The target is the endolytic peptidoglycan transglycosylase RlpA from Nitrobacteraceae, possibly a single domain of it: MSTLECGIASIYSSVSEETASGEDTSSENFTAAHRTLPFGAVVHVQNEENGHTVVVRITDRGPFVAGRIIDVSQIAARELHFTGLAKVCLRIVWTPPNAGGGK

The starting design is a helical minibinder of 78 residues: DNYSEEDEEEMIMRMFEIFREGPDEVAEEMPEDGEEERPEIFDEMIKILNRAIRTGNVEEFERELRKLIERKLKEARQ

The two are predicted to dock like this:
Amino acid sequence: MSTLECGIASIYSSVSEETASGEDTSSENFTAAHRTLPFGAVVHVQNEENGHTVVVRITDRGPFVAGRIIDVSQIAARELHFTGLAKVCLRIVWTPPNAGGGK
Amino acid sequence: DNYSEEDEEEMIMRMFEIFREGPDEVAEEMPEDGEEERPEIFDEMIKILNRAIRTGNVEEFERELRKLIERKLKEARQ
């Protein structure tokens, strides 16, 4: 299990559901964006303000705003019980075998 | 109030153990580099996991994971 990283979480914009791949973040998948974790990494997210947790898979890059460490899908935000920003801590649960290290 | 953090980590590890011990056709569908969107099975596993975390129902967690494995095995053999 990896070292915790703590910072601010935000939510993917749901209006960008125009991703035509059919996997839009509104497709109720627990996904997230992170600057450096490998795609496919599984991350445990804990909302430090209320204690709720969720597990997400990293599928995208960002956010690129100082202080924000992760953008989560709408369904993940619902499980974390926040609607704007939340203070969270992350733990890496699993990374794909060929991820290398922190792309 | 250290209730579920260790339990959640154990459930996550058990999830991967169950799939790794499953049929080769299903175990080979586990995520690899560059397949972040294709593996429906991994997204379904995570949905089952998150429900179990929310409800605390470990027995349902394992049952649903095994049902997912069986469904994906049938699909692979079609």
């Amino acid at each position: 299990m990896s070292t915790l990283e703590c910072g601010i979480a935000s939510i993917y914009s749901s209006v960008s559901e125009e991703t035509a791949s059919g996997e839009d973040t509104s497709s109720e998948n627990f996904t997230a964006a992170h600057r450096t974790l490998p795609f496919g990494a599984v991350v445990h997210v804990q909302n430090e303000e209320n204690g709720h947790t969720v597990v997400v898979r990293i599928t995208d890059r960002g956010p690129f705003v100082a202080g924000r460490i992760i953008d989560v899908s709408q369904i993940a935000a619902r499980e974390l019980h926040f609607t704007g920003l939340a203070k969270v801590c992350l733990r890496i649960v699993w990374t794909p075998p060929n991820a290398g290290g922190g792309k | 109030d250290n209730y579920s953090e260790e339990d959640e980590e154990e459930m996550i590890m058990r999830m991967f153990e169950i799939f790794r011990e499953g049929p080769d056709e299903v175990a080979e569908e586990m995520p690899e580099d560059g397949e972040e969107e294709r593996p429906e099975i991994f997204d379904e596993m995570i949905k089952i996991l998150n429900r179990a975390i929310r409800t605390g129902n470990v027995e349902e967690f394992e049952r649903e994971l095994r049902k997912l494995i069986e469904r994906k095995l049938k699909e692979a053999r079609q």

The site centres on target strands bearing V42, H44, T53, V55, R57, R91, V93 and W94, bordered by loop residues N29 and F30 and by E79 in a helix. It offers a hydrophobic surface with charged edges, which the binder meets with its first and second helices. Every structure here is computed, and every gain, loss or lack of change in binding is likewise an estimate, never a measurement. Each candidate is made from, and compared with, the working design, the best found up to that point.

The first candidate carries E5→Q and D43→N. Binder E5 grazes target Q46 and R91, while D43 rests on target N29 and forms a salt bridge with target R57. According to the structural model, the pair leaves binding essentially unaffected, and neither mutation is kept. N43 still meets N29 but gives up the salt bridge, which therefore seems dispensable.

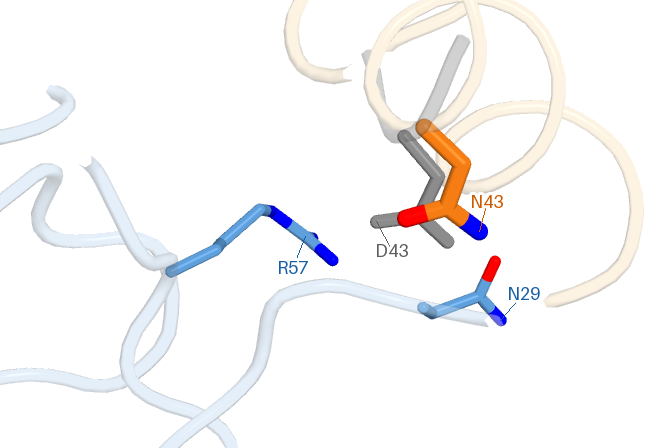
D43→N beside target N29 and R57, with the old side chain gray, the new one orange and target residues blue. Each close-up shows one of several predicted models, with close polar atoms joined by dashes; a bond that most other predictions lack is treated as absent in the text.

K47→L and N50→S alter two helix 2 residues that lie against target F30. K47 also hydrogen-bonds to target N29, and N50 to the backbone of target V55. For this binder, the combination is predicted to hinder binding severely and is discarded. No reliable pose emerges. Leucine cannot hydrogen-bond through its side chain, and serine may be too short to reach the strand.

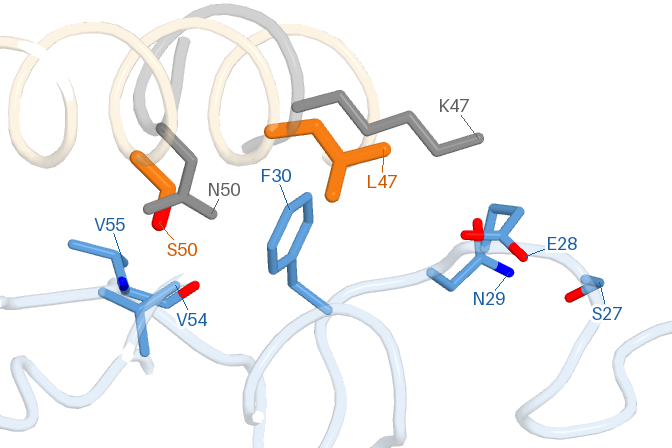
N50→S and K47→L, laid onto the earlier pose near target N29, F30 and V55.

The next candidate combines F16→L, R38→G, F42→Y and K67→A. Binder F16 lies on target W94, and F42 on target V42, R57 and W94; the other two make no lasting contact. Its predicted binding is judged equivalent, so the working design stands. L16 reaches target V93 and W94, while Y42 retains only W94. Neither position appears to require phenylalanine specifically.

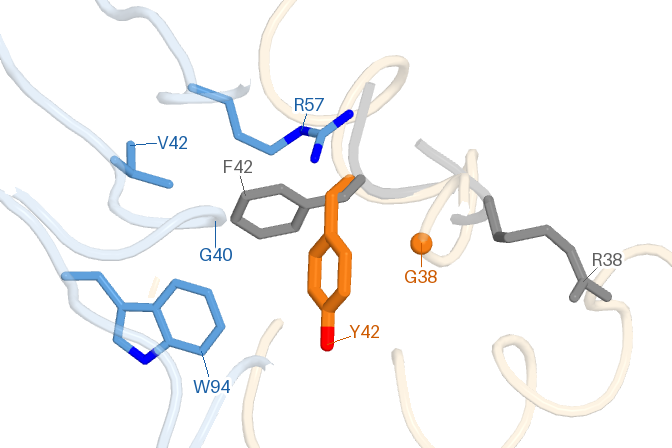
F42→Y and R38→G near target V42, R57 and W94.

E36→Q, D43→L, L49→W and N50→L all fall in helix 2. E36 touches target F39, D43 meets target N29 and R57, and L49 and N50 sit on target V55. The model suggests that this set is strongly unfavorable to binding, and it is dropped. The complex cannot be placed with confidence. Tryptophan may crowd V55, and leucine cannot supply N50's hydrogen bond.

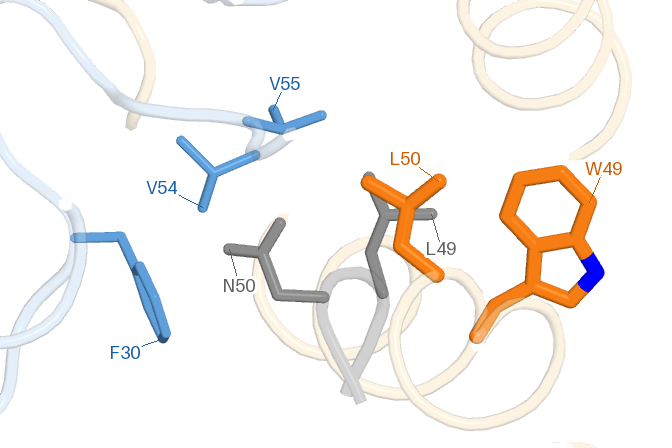
N50→L and L49→W, laid onto the earlier pose near target F30, V54 and V55.

P39→A and F42→I replace a helix 2 proline with no steady contact and the ring lying on target V42, R57 and W94. In simulations of the complex, this variant is predicted to bind far more favorably, and it becomes the working design. The pose shifts: A39 brushes target R57, I42 keeps W94, and binder F16 moves from W94 to target H44 and V93 as F19 gains target V42. Removing proline may regularize the helix, and the smaller isoleucine may let it reseat, but their contributions cannot be separated.

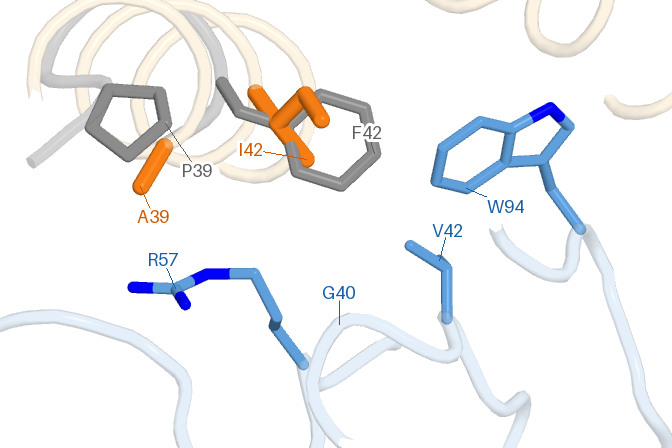
F42→I and P39→A near target V42, R57 and W94.

R38→A and R66→E remove binder arginines in helices 2 and 3, neither in sustained contact with the target. According to the model, they decrease binding, and both are left behind. The new residues make no lasting contact either, though binder F19 slips off target V42 and V93. The contacts do not explain why.

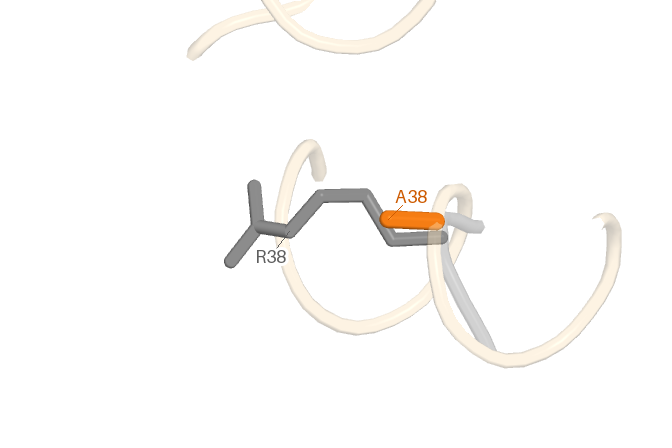
R38→A, with no target residue close enough to draw.

Of the residues changed by P23→G, E35→A and E70→D, only binder P23 touches the target, at W94. The trio is computed to be binding-neutral and is not adopted. G23 loses that contact and the pose shifts, with binder F16 exchanging target H44 and V93 for V42. The proline's contact appears expendable.

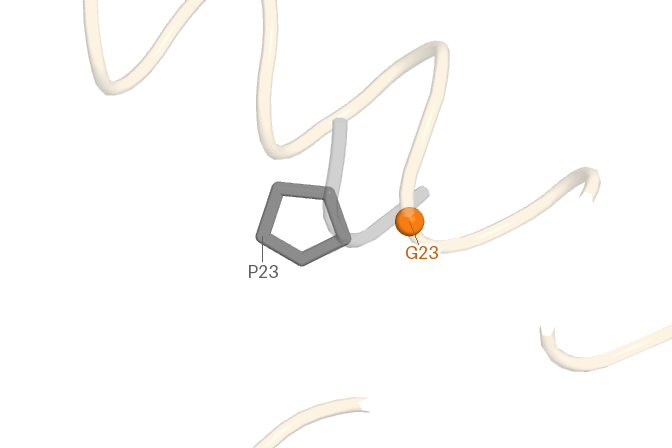
P23→G, with the old binder laid onto the new pose and no target residue close enough to draw.

Another candidate brings together E9→D, F16→L, A39→M and L49→F. Binder E9 forms a salt bridge with target R91, F16 lies on target H44 and V93, A39 skims target R57, and L49 rests on target V55. Its predicted binding is judged worse, and the working design stays. M39 packs against target G40 and R57 and F49 keeps V55, but L16 loses H44 and D9 loses R91. Aspartate preserves the charge yet probably lacks the reach.

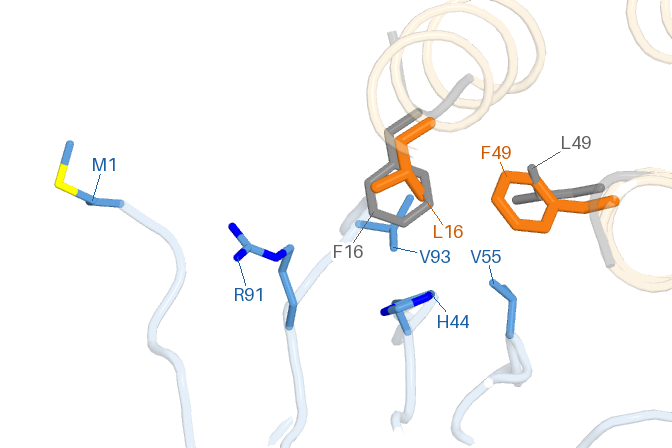
F16→L and L49→F near target H44, V55 and V93.

E9→F, R20→E and I53→G affect the bridge to target R91, an arginine that packs against target V93 and W94 while hydrogen-bonding to the V93 backbone, and a faint contact with target T53 and V55. These mutations seem unfavorable to modelled binding and are rejected. In a shifted pose, F9 lies against target H44 and R91, E20 hydrogen-bonds to W94, and G53 makes no steady contact. The new interactions apparently do not repay the lost salt bridge and backbone bond.

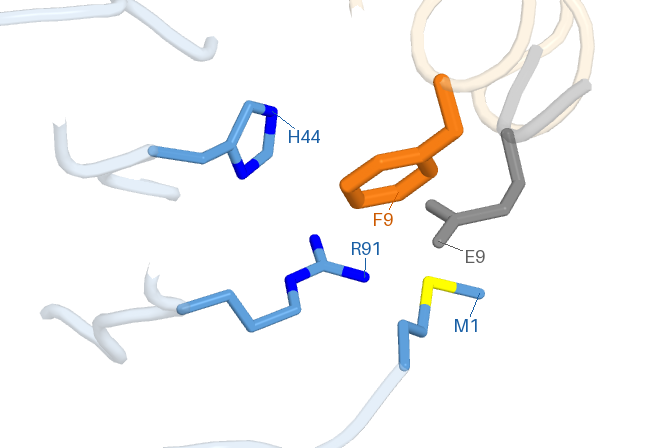
E9→F near target M1, H44 and R91, with the old binder laid onto the new pose.

R20→I and L49→F change the binder's contact with target V93 and W94 and its leucine on target V55. In simulations, the variant is predicted to bind less favorably and is set aside. F49 stays on V55, but I20 only grazes W94. Arginine's long aliphatic stem and hydrogen-bonding tip probably suit this strand better, although the added bulk at 49 may share the blame.

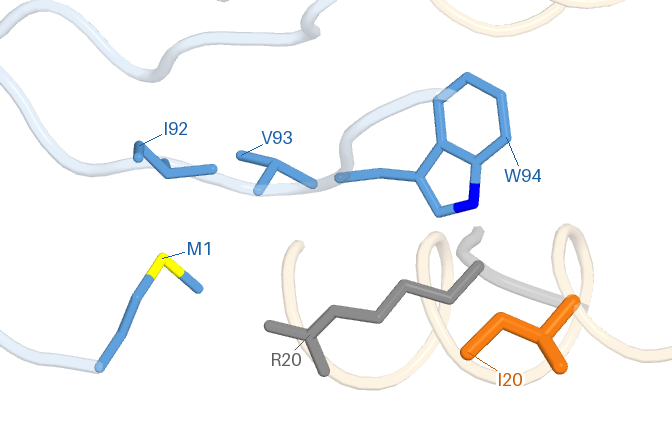
R20→I near target V93 and W94.

R20→I returns alongside I46→F and K47→M. Besides R20's hold on target V93 and W94, this involves I46, nestled among target F30, V42, V55 and R57, and K47, on target N29 and F30. The model indicates a large decrease in binding, so nothing is retained. The pose shifts, F46 trades F30 for target V56, and I20 and M47 lose their predecessors' hydrogen bonds. Extra hydrophobicity seems a poor substitute for fit and polar pairing.

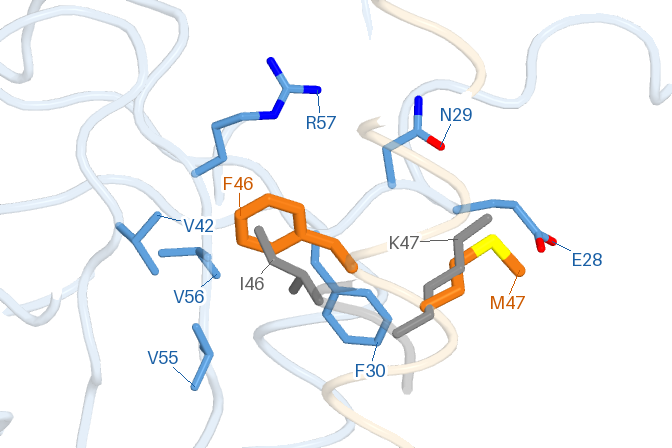
I46→F and K47→M among target N29, F30, V42, V55, V56 and R57.

E10→R, P23→G and E37→Q replace two binder glutamates without steady contacts and the proline on target W94. For this binder, they are predicted to help binding, and all are carried forward. None of the new residues holds the target, but binder E8 hydrogen-bonds to target H44 and T53 as F19 leaves target V42 and V93. Since P23→G was neutral in other company, the reduced negative charge may matter; the contacts give no clear answer.

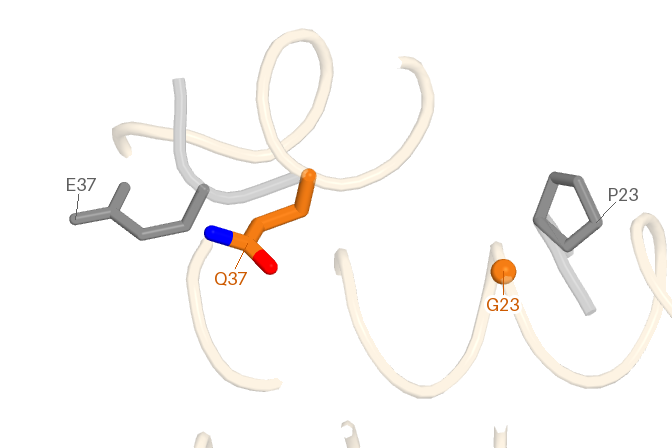
P23→G and E37→Q, with the old binder laid onto the new pose and no target residue close enough to draw.

With E8→A, F16→A and K47→P, the interactions at stake are E8's hydrogen bonds to target H44 and T53, F16's packing on target V42 and W94, and K47's hold on target N29 and F30. Predicted binding is judged far worse, and the candidate is discarded. Both alanines lose contact, and P47 scarcely reaches F30. Stripping helix 1 of a large hydrophobic group while placing proline inside helix 2 plausibly weakens both halves of the interface.

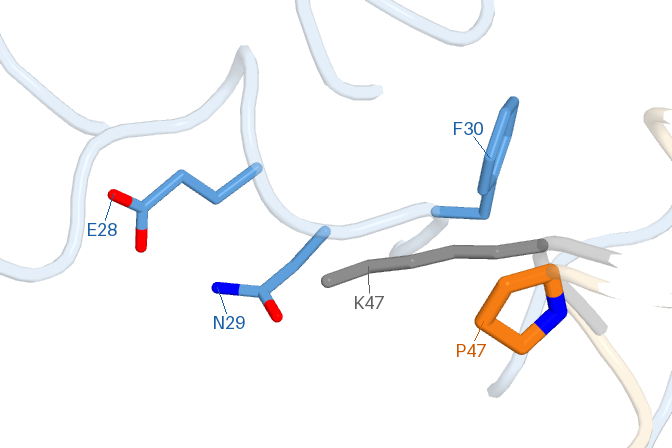
K47→P near target E28, N29 and F30.

The following candidate carries E8→R, M15→L, A39→R and I48→L. Binder E8 bonds to target H44 and T53, A39 lightly touches target R57, and the others have no stable contact. In the model this set appears favorable to binding, and it becomes the working design. R39 forms a salt bridge with target E23 despite lying near the like-charged R57, and binder F19 regains target V42 and V93. R8 merely brushes T53, so E8's bonds seem unnecessary. The new bridge is a plausible, though unisolated, source of the gain.

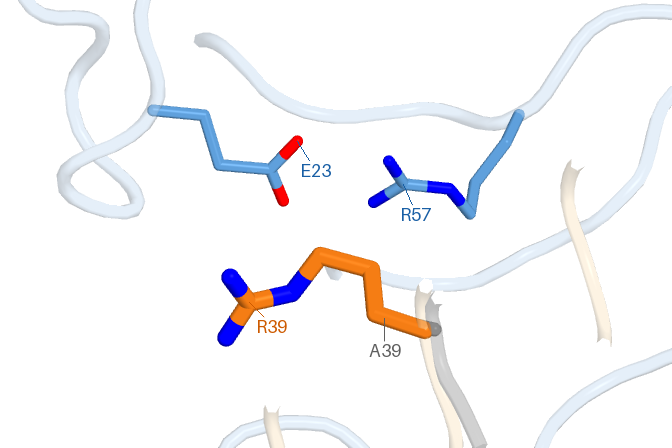
A39→R beside target E23 and R57.

E9→D, F19→L and N50→R alter the salt bridge to target R91, the ring spanning target V42, V93 and W94, and the hydrogen bond to the backbone of target V55. The complex is computed to form less favorably, and the mutations are not kept. D9 again misses R91, and L19 holds only V93. R50 gains a salt bridge with target E79 but forfeits the backbone bond, and that gain evidently fails to offset the combined losses.

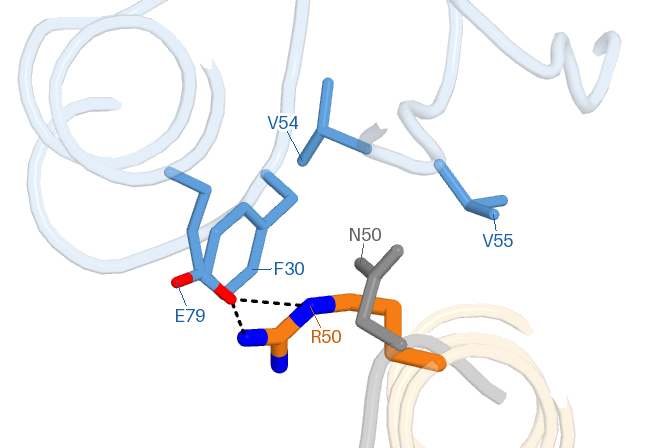
N50→R near target F30, V55 and E79.

I42→Y and K67→E change a binder residue resting on target W94 and a helix 3 lysine away from the interface. According to the model, binding is little affected, and the working design stands. Y42 keeps the W94 contact, suggesting room for either a branched or an aromatic side chain.

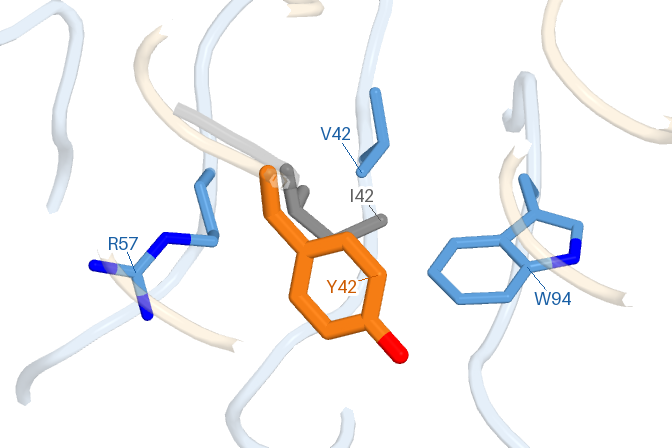
I42→Y near target V42, R57 and W94.

F19→R and N50→G replace the ring on target V42, V93 and W94 and the asparagine bonded to target V55. They are predicted to hinder binding greatly and are rejected. R19 turns to the backbone of target K103, G50 hardly meets V55, and in the shifted pose binder R20 and D24 lose their hydrogen bonds to V93 and W94. Each helix appears to have lost an anchor.

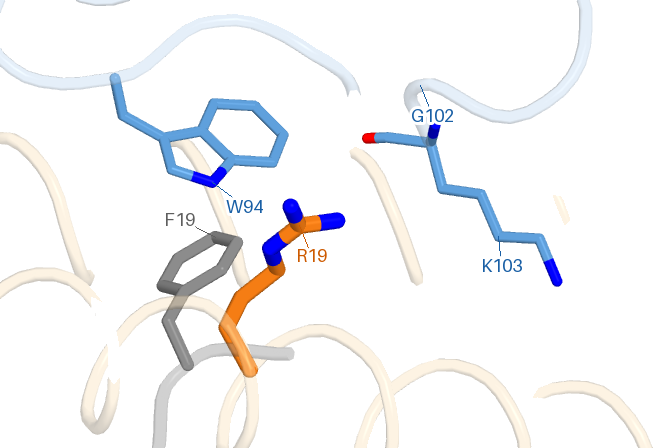
F19→R near target W94, G102 and K103, with the old binder laid onto the new pose.

D33→K, I42→Y and E62→R pair the change at target W94 with charge reversals in a binder loop and helix 3, where neither residue contacts the target. Computed binding is judged equivalent, so none is adopted. Y42 again rests on W94, while K33 and R62 find no partner. Added positive charge does not seem to help in general.

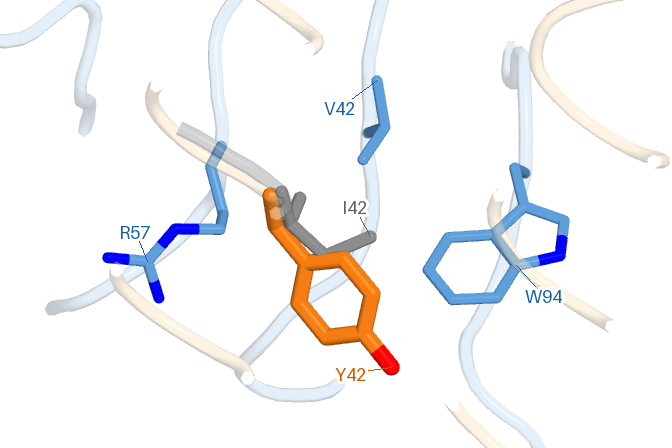
I42→Y beside target V42, R57 and W94.

F19→Y, A27→S, I42→Q and D43→N involve F19 on target V42, V93 and W94, A27 on target P97, I42 on W94, and D43 on target N29 and R57. The set seems inconsequential for predicted binding and is not kept. Y19 retains V42 and W94, S27 stays on P97, Q42 moves to R57, and N43 replaces the salt bridge with a hydrogen bond. Preserving the aromatic ring probably explains why position 19 tolerates this change.

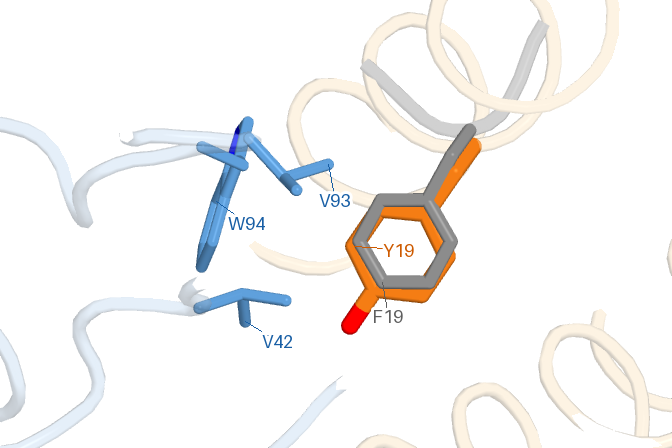
F19→Y near target V42, V93 and W94.

The best design overall carries E8→R, E10→R, M15→L, P23→G, E37→Q, P39→R, F42→I and I48→L. It has a confidently modelled interface and is predicted to bind far better than the starting design: DNYSEEDRERMIMRLFEIFREGGDEVAEEMPEDGEEQRREIIDEMIKLLNRAIRTGNVEEFERELRKLIERKLKEARQ

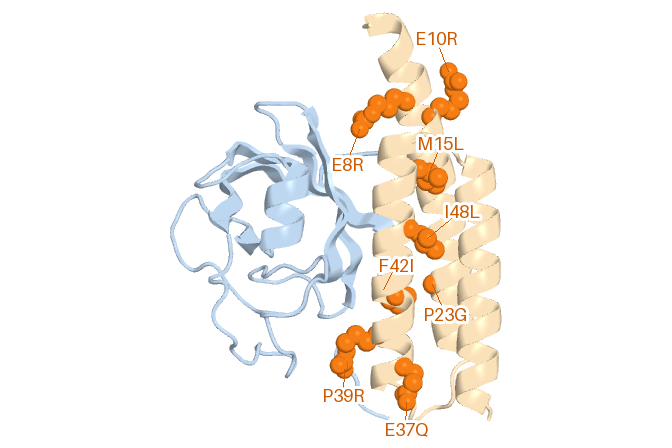
The whole final complex, with the target pale blue, the binder pale orange and side chains that differ from the start as orange spheres.

Because the mutations came in groups, the preferences of this target remain inferences. On helix 1, the predictions favor a glutamate at 9, long enough to reach target R91, a sizeable hydrophobic residue at 16, and an aromatic ring at 19 over target V42, V93 and W94. They also favor arginine at 20, which both packs and bonds to the V93 backbone. On helix 2, they favor the aliphatic I46 and L49 against target V55, lysine at 47 beside target F30, and above all asparagine at 50, bonded to the V55 backbone: every candidate that replaces it fares worse. At the edges, the best design pairs R39 with target E23 and R54 with target E79.

Positions 42 and 43 are more forgiving, as are many residues away from the site. The predictions weigh against proline at 39 or 47, bulky rings at 46 or 49, loss of the ring at 19, and exchanging the polar side chains at 9, 20, 47 and 50 for shorter or purely hydrophobic ones.